Design review: a nanobody against Bacillales glutamyl-tRNA synthetase

The surface this nanobody covers on glutamyl-tRNA synthetase from Bacillales is mostly helical. One stretch presents leucine, methionine and a pair of phenylalanines beside a serine and a glutamate, while a neighbouring loop and helix add a proline and a valine. Every structure and outcome described here comes from computation, and none has been measured.

Target sequence, possibly a single domain of the enzyme: MGTQINCALSKEMSYAGEIVPLSEMFFKEMPALGEEEQQVINGEQVPELMTHLFSKLEALEPFEAAEIKKTIKEVQKETGIKGKQLFMPIRVAVTGQMHGPELPNTIEVLGKEKVLNRLKQYK

Starting nanobody: QVQLVESGGGLVQAGGSLRLSCAASGSISDQSIMGWYRQAPGKQRELVAAINSAGRTEYADSVKGRFTISRDNAKNTVYLQMNSLKPGDTAVYYCNLINFTRRSLGNYWGQGTQVTVSS

Backbone model:
């Protein structure tokens, strides 16, 4: 019953203002970025950040939230990139969003292959 | 605080069909993802199919056209219709629920149900 209304609304908005469930980021190959997200990912520090993060995550075993959290801290130490300059580009790259649940847990659930594919374009 | 109860596995001849069910109970987000994974002896667990509450689906290439995932949001139950079964589909099938919200993420697994496809 409500499904027909939601389906029609989704079709009407698919080109410019699509309403997208939060879970869609788990199905897409690459997340779509808005203007604010694009500015975050275009930061001068981002290529260095992503090169370091990609290399460490590629080699990481096990690919679990605790180890991912440690890996992000290692990148912080090695690059000197801290705070929002560290976390926001990673979140935008892997989810396409400025907000969401804890980043290491999100990365774990997305999985190594999908995460690496999303990061590689920003190296 | 999510529990998953699987059913529908068993033994079937090649070319046959099975339907798996998984009922979720507890505090379940309207952003949740439900799905099926499988693991054959000596192999890594692999995605078979996933579905979100809006009906978006994803399938492993090896099952496209043969398997159909569906979801009853009112019952928080996911189904896997498995047609044209092959011996290579033999595995333990696990129900999965990702309980995704803006603030938290829970990842839950069922106990698994055996599917055996004989030649």
């Amino acid at each position: 019953m409500g499904t027909q209304i939601n389906c029609a609304l989704s079709k009407e908005m698919s080109y410019a203002g699509e309403i997208v469930p939060l879970s869609e980021m788990f199905f897409k190959e690459m997340p779509a970025l808005g203007e604010e997200e694009q500015q975050v990912i275009n930061g001068e520090q981002v290529p260095e950040l992503m090169t370091h993060l990609f290399s460490k995550l590629e080699a990481l075993e096990p690919f679990e939230a605790a180890e991912i959290k440690k890996t992000i801290k290692e990148v912080q130490k090695e690059t000197g990139i801290k705070g929002k300059q560290l976390f926001m580009p990673i979140r935008v790259a892997v989810t396409g969003q400025m907000h969401g649940p804890e980043l290491p847990n999100t990365i774990e659930v997305l999985g190594k292959e999908k995460v690496l594919n999303r990061l590689k374009q920003y190296k | 605080q999510v529990q998953l109860v699987e059913s529908g596995g068993g033994l079937v001849q090649a070319g046959g069909s099975l339907r798996l069910s998984c009922a979720a109970s507890g505090s379940i987000s309207d952003q949740s993802i439900m799905g099926w994974y499988r693991q054959a002896p000596g192999k890594q667990r692999e995605l078979v199919a996933a579905i979100n509450s809006a009906g978006r689906t994803e399938y492993a290439d090896s099952v496209k056209g043969r398997f159909t995932i569906s979801r009853d949001n009112a019952k928080n139950t996911v189904y896997l219709q498995m047609n044209s079964l092959k011996p290579g589909d033999t595995a333990v099938y696990y129900c999965n629920l990702i309980n995704f919200t803006r603030r938290s993420l829970g990842n839950y697994w069922g106990q698994g149900t055996q599917v055996t496809v004989s030649s």

Residues are numbered sequentially along each chain, without an antibody scheme. At the start, CDR1 lies against target Pro21, Leu22, Ser23, Phe26 and Phe27, CDR2 gathers around Phe27, and CDR3 reaches from Leu22 to Pro101 and Val109. Each step is made on, and compared with, the baseline, meaning the best design so far.

Step 1. Asn52Thr edits a CDR2 residue that hydrogen-bonds to target Ser23 and rests against Phe27. The design ranks worse, and the edit is dropped. Threonine keeps the Phe27 contact but bonds to target Glu24 instead, so its shorter, branched side chain may fit less well beside Ser23.

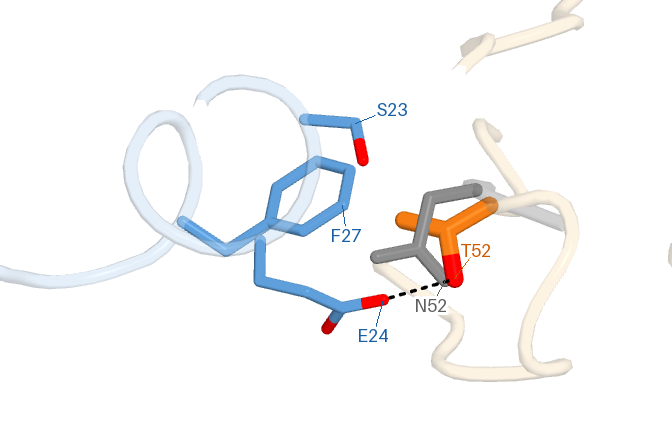
Asn52Thr, with the old side chain in gray, the new one in orange, and target Ser23, Glu24 and Phe27 in blue. The close-ups each come from a single predicted structure, whose polar contacts are dashed; the discussion ignores those that don't recur across predictions.

Step 2. Arg102Phe replaces a CDR3 arginine that only grazes target Leu22, Gly100 and Pro101. The edit is predicted to be neutral and is not kept. Phenylalanine skims the same residues, probably too lightly for the exchange of a charge for a ring to matter.

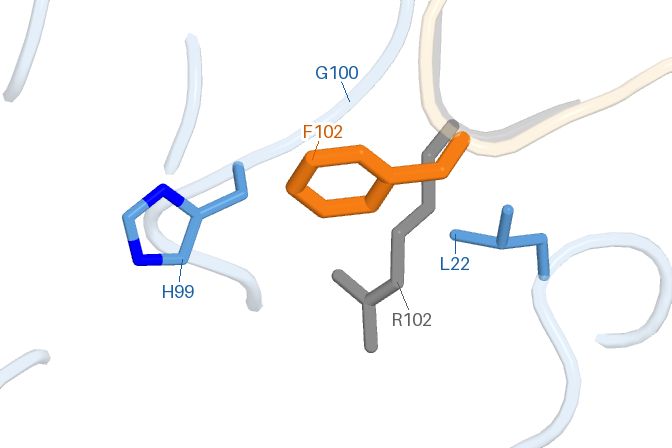
Arg102Phe beside target Leu22, His99 and Gly100.

Step 3. Ile98Asn puts an amide where a CDR3 isoleucine leans on target Val109. By the model, the variant is less likely to bind, so isoleucine stays. Asparagine still meets Val109, while binder Gln31 gains a hydrogen bond to the target Ser23 backbone and binder Leu105 reaches target Asn105. A short polar side chain likely offers the valine too little hydrocarbon surface.

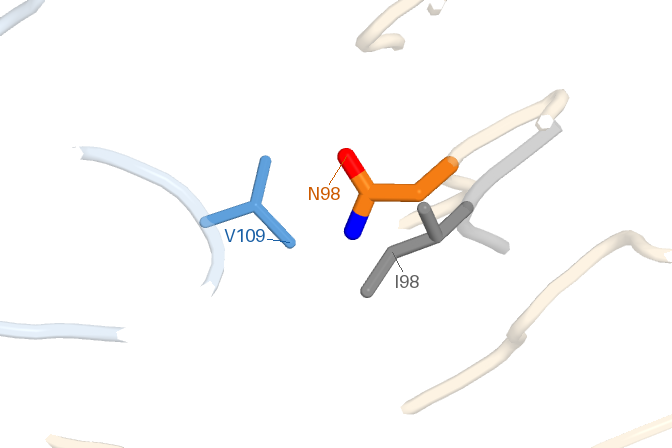
Ile98Asn next to target Val109.

Step 4. Thr101Gly removes a CDR3 side chain in marginal contact with target Leu22 and Pro101. The result ranks worse and is set aside. The variant cannot be placed reliably on the target, so there are no contacts to interpret. Glycine may loosen the loop that holds the adjacent binder Phe100.

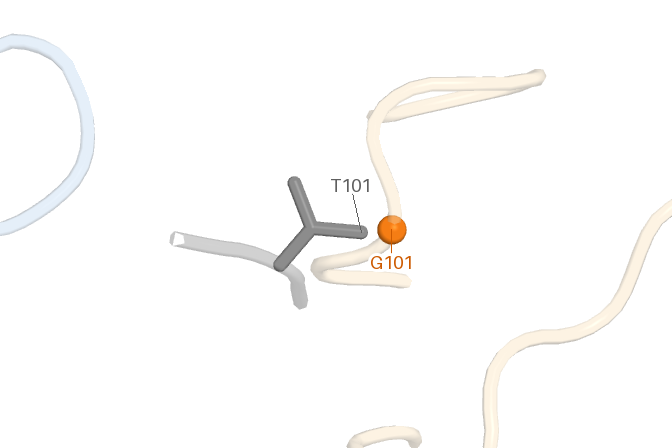
Thr101Gly laid onto the baseline pose, with no target residue near enough to draw.

Step 5. Asn52Trp brings a large aromatic side chain to the position that bonds to target Ser23 and touches Phe27. It is predicted to be strongly deleterious, and the baseline stands. No dependable arrangement of the complex emerges. Together with the threonine result, this suggests a confined site that suits a compact side chain shaped like asparagine.

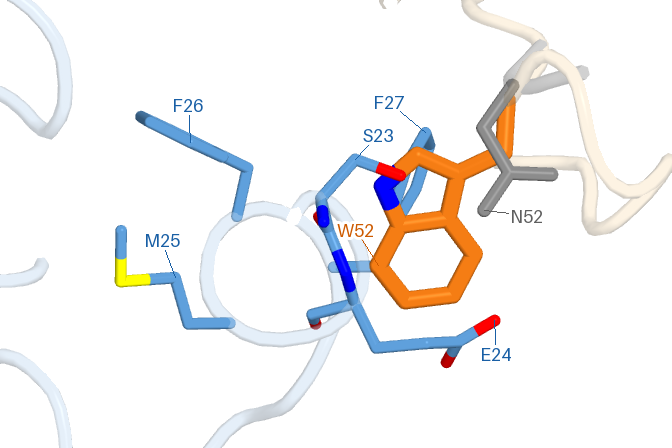
Asn52Trp laid onto the baseline pose, with target Ser23 through Phe27.

Step 6. Leu105Phe enlarges a CDR3 residue lying against target Pro101 and Val109. This design ranks worse and is not carried forward. The ring keeps those contacts and adds target Asn105 and Thr106, while binder Arg56 and Glu58 gain hydrogen bonds to the target backbone at Glu29 and Lys28, respectively. The added contacts do not explain the decline, though bulk here may hinder the seating of CDR3.

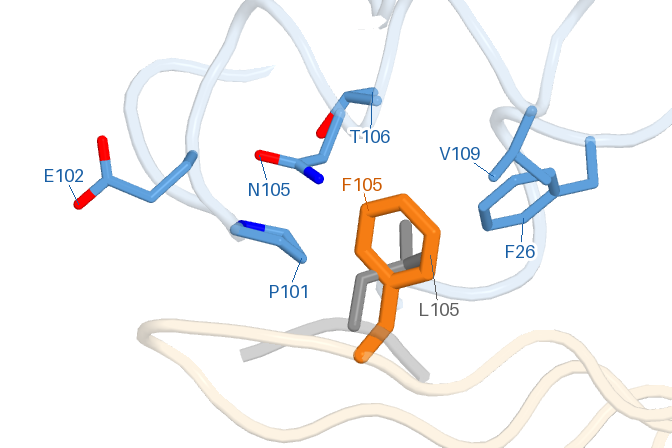
Leu105Phe among target Phe26, Pro101, Asn105, Thr106 and Val109.

Step 7. Ile51Gly strips the side chain from a CDR2 residue that hardly reaches target Phe27. The ranking is essentially unchanged, and isoleucine is retained. Glycine is just as peripheral, although binder Gln31 gains a bond to the target Ser23 backbone and binder Leu105 meets target Asn105. The side chain at 51 appears to contribute little to the interface.

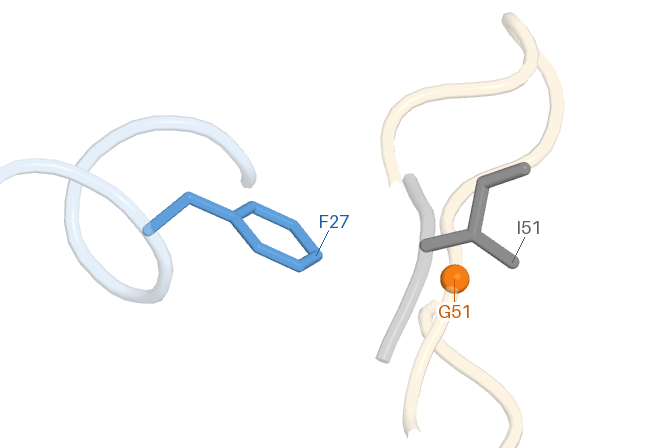
Ile51Gly near target Phe27.

Step 8. Leu105Tyr places a phenol ring where leucine contacts target Pro101 and Val109. The model makes this variant less likely to bind, and it is dropped. Tyrosine preserves those contacts, meets target Asn105 and hydrogen-bonds to its backbone. Since phenylalanine also fares worse, ring size is a likelier problem than the hydroxyl.

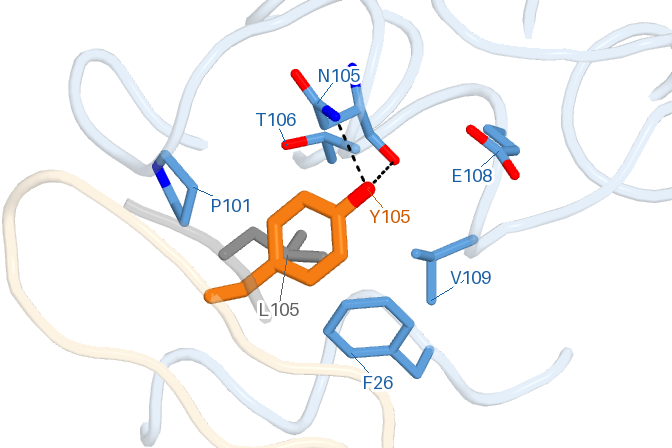
Leu105Tyr with target Pro101, Asn105, Thr106, Glu108 and Val109.

Step 9. Ser32Pro, Ile98Lys and Phe100Tyr are made together. In CDR1, Ser32 has no consistent target contact; in CDR3, Ile98 touches target Val109, and Phe100 sits among target Leu22, Met25, Phe26 and Pro101. The combination ranks better and becomes the baseline. Pro32 stays out of steady contact, Tyr100 keeps the ring's partners, and Lys98 spans target Phe26 and Val109. Binder Glu58 also gains a bond to the target Lys28 backbone, and binder Leu105 reaches target Thr106. Lysine's long hydrocarbon stem may cover the hydrophobic patch better, and proline may stiffen CDR1, but no single edit can be credited.

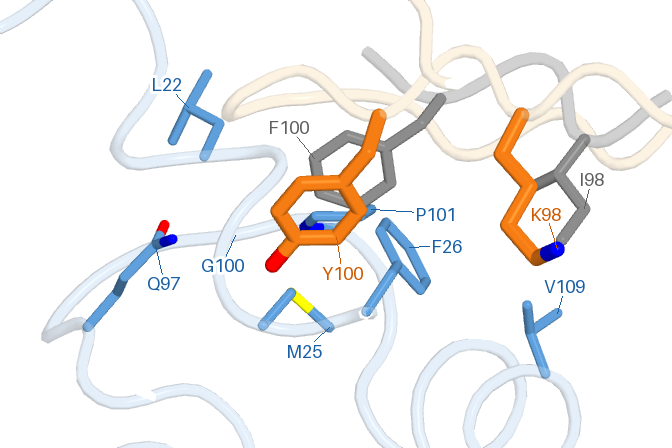
Phe100Tyr and Ile98Lys with target Leu22, Met25, Phe26, Pro101 and Val109.

Step 10. Ser53Asp adds a negative charge at a CDR2 position with no lasting target contact. By the model, binding is about as likely as before, so serine stays. Aspartate merely brushes target Pro21 and Ser23, and probably remains mostly in solvent.

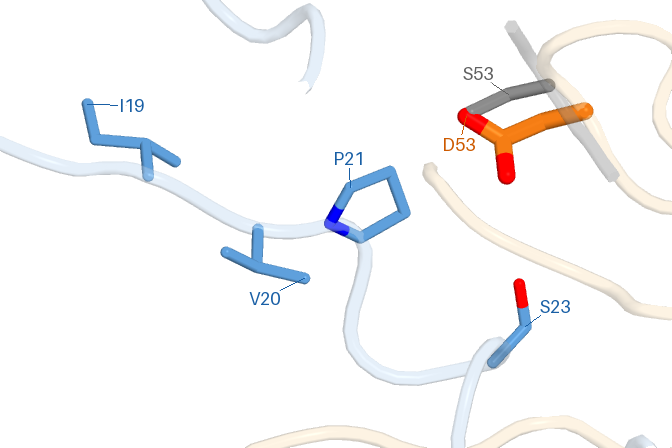
Ser53Asp near target Ile19, Val20, Pro21 and Ser23.

Step 11. Arg56Tyr replaces the CDR2 arginine that lies along target Glu24 and Phe27 and forms a salt bridge with Glu24. The design ranks far worse and is discarded. Tyrosine retains only a glancing contact with Phe27, and the nanobody shifts. Binder Glu58 trades its bond to the target Lys28 backbone for a salt bridge with Lys114, binder Gln44 bonds to target Glu61, and binder Ala50 meets target Phe27. These gains apparently cannot replace arginine's reach and charge in this baseline.

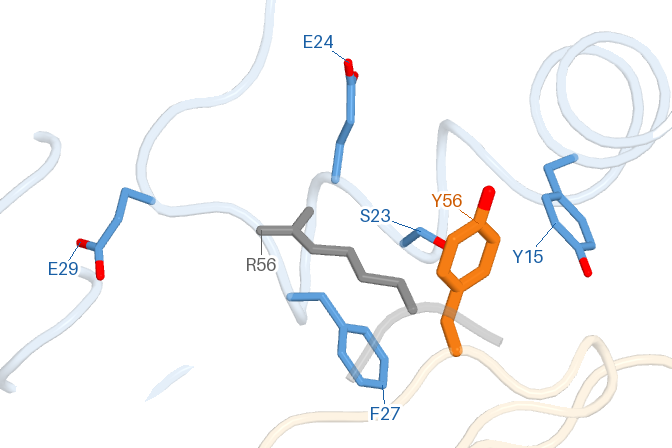
Arg56Tyr with target Tyr15, Ser23, Glu24, Phe27 and Glu29.

Step 12. Arg56Lys, Glu58Thr and Lys98Leu come as a set. Binder Arg56 engages target Glu24 and Phe27, binder Glu58 touches target Phe27 and Lys28 and bonds to the latter's backbone, and binder Lys98 covers target Phe26 and Val109. The set is predicted to be deleterious and is not kept. Lys56 and Thr58 contact only target Phe27, and Leu98 only target Val109. The lost polar interactions or the lost Phe26 contact could be responsible, and their effects cannot be separated.

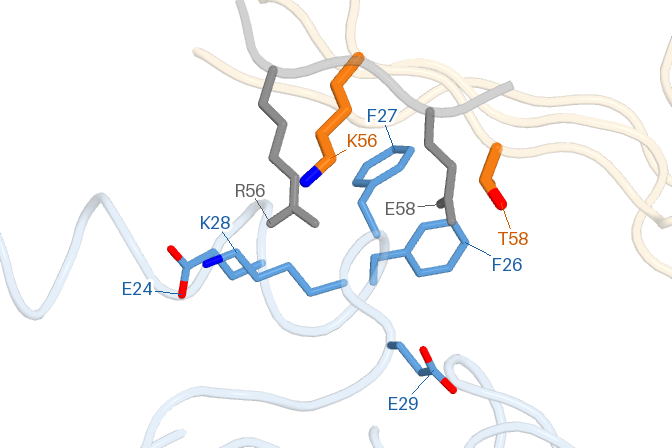
Arg56Lys and Glu58Thr with target Glu24, Phe26, Phe27, Lys28 and Glu29.

Step 13. Leu105Ala trims the side chain now touching target Pro101, Thr106 and Val109. The edit is predicted to be beneficial and enters the baseline. Alanine contacts target Asn105, and the nanobody settles differently: binder Ile33 reaches target Leu22, binder Glu58 forms a salt bridge with target Lys114, and binder Lys98 bonds to the target Val109 backbone. In exchange, Arg56 loses its salt bridge to target Glu24, Glu58 its bond to target Lys28, and Tyr100 its contact with target Phe26. Given the results with larger rings, a small residue here plausibly leaves room for a better overall fit.

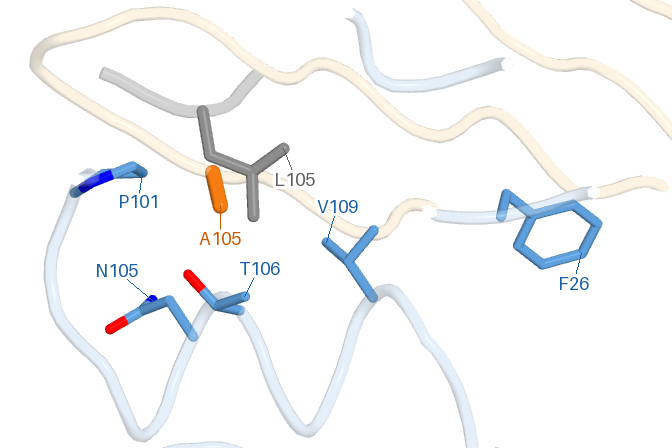
Leu105Ala among target Phe26, Pro101, Asn105, Thr106 and Val109.

Step 14. Asn52Asp turns an amide into a carboxylate at a residue that, in the current pose, contacts only target Phe27. The variant is more likely to bind, by the model, and is carried forward. Aspartate rests against both target Ser23 and Phe27. Unlike threonine or tryptophan, it preserves asparagine's shape, and its charge may suit the nearby serine hydroxyl, although no hydrogen bond is modelled.

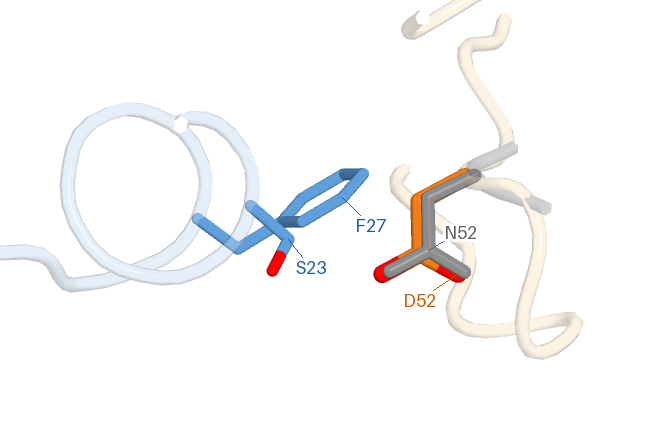
Asn52Asp beside target Ser23 and Phe27.

Step 15. Tyr100Asn removes the CDR3 ring lodged among target Leu22, Met25, Pro101 and Thr106. This design ranks far worse, and tyrosine stays. Asparagine reaches only Leu22, and binder Arg102 loses a contact with target Ile19. A small polar residue probably leaves this largely hydrophobic site unfilled.

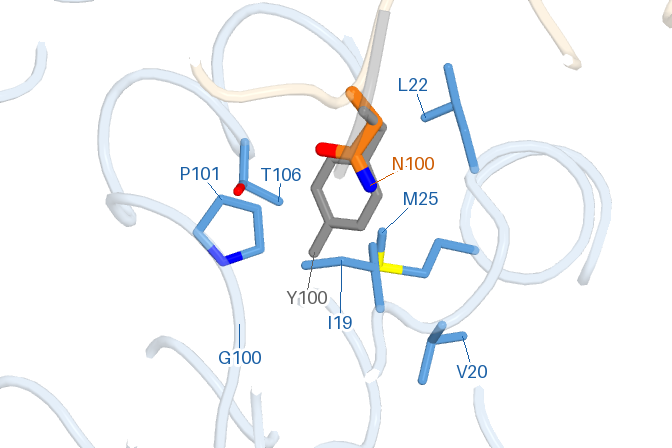
Tyr100Asn with target Ile19, Leu22, Met25, Pro101 and Thr106.

Step 16. Ile51Met, Glu58Met and Lys98Ile are combined. Binder Ile51 grazes target Phe27, binder Glu58 touches that ring and pairs with target Lys114, and binder Lys98 lies across target Phe26 and Val109, bonding to the valine's backbone. By the model, the variant is much less likely to bind, and it is dropped. The new residues keep the nonpolar contacts, but the salt bridge and backbone bond vanish, and binder Asn107 loses its hydrogen bond and contact with target Glu108. Losing these polar anchors is the likely cost, though no edit is tested alone.

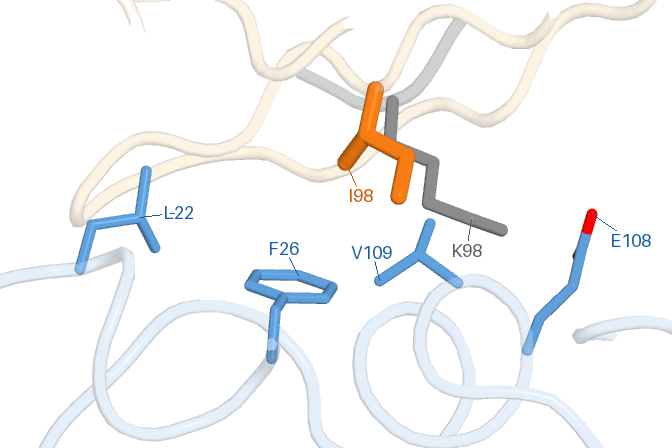
Lys98Ile with target Leu22, Phe26, Glu108 and Val109.

Step 17. Thr57Val swaps a hydroxyl for a methyl at a CDR2 residue on the fringe of target Phe27. The predicted effect is neutral, and the baseline is unchanged. Valine stays equally peripheral, while binder Arg102 exchanges its contact with target Ile19 for a bond to the Gly17 backbone. The interface seems to make little use of this hydroxyl.

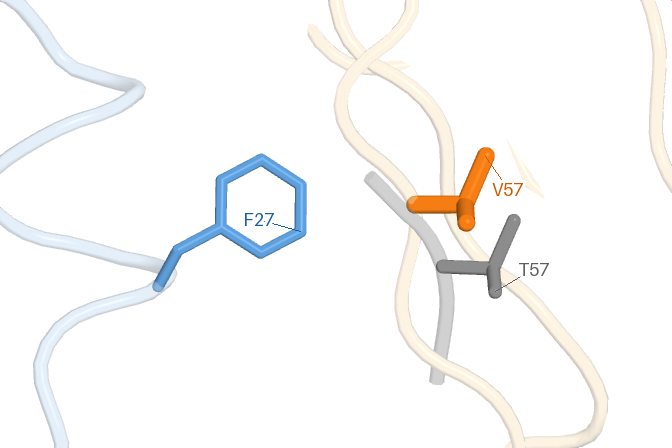
Thr57Val near target Phe27.

The best design is the baseline from step 14, carrying Ser32Pro, Asn52Asp, Ile98Lys, Phe100Tyr and Leu105Ala. It ranks far better than the start, and its interface is predicted with confidence.

Final nanobody: QVQLVESGGGLVQAGGSLRLSCAASGSISDQPIMGWYRQAPGKQRELVAAIDSAGRTEYADSVKGRFTISRDNAKNTVYLQMNSLKPGDTAVYYCNLKNYTRRSAGNYWGQGTQVTVSS

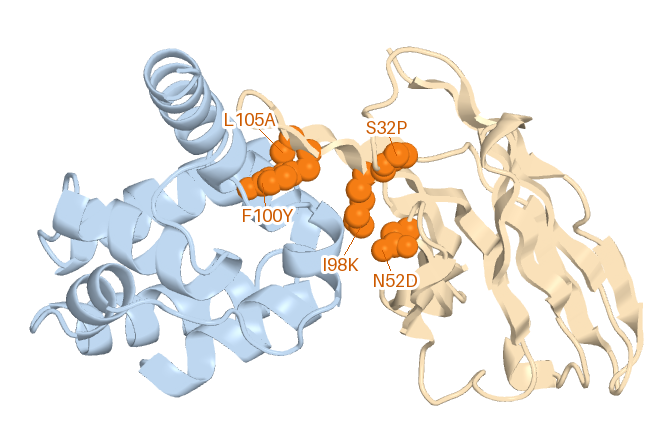
The whole final complex, with the target in pale blue, the binder in pale orange, and side chains that differ from the start as orange spheres.

The predictions favor a binder that covers this target's hydrophobic patch and secures its edges with polar contacts. In CDR3, that means an aromatic ring at 100 against target Leu22, Met25 and Pro101, and a small residue at 105. Lysine appears to suit 98, offering a stem for target Phe26 and Val109 and a hydrogen bond to the backbone, though the evidence comes from combined edits. Binder Asn107 adds a bond to target Glu108.

Around target Phe27, alongside binder Ile33, the favored residues are a compact aspartate at 52, arginine at 56 and, less certainly, glutamate at 58 to pair with target Lys114. Support for the arginine comes from the earlier pose, and its salt bridge to target Glu24 is absent from the final one. The single edits at binder 51, 53, 57 and 102 make little difference. The predictions argue against threonine or tryptophan at 52, tyrosine at 56, asparagine at 98 or 100, glycine at 101, aromatic rings at 105, and replacing the charged residues at 58 and 98 together with purely hydrophobic ones.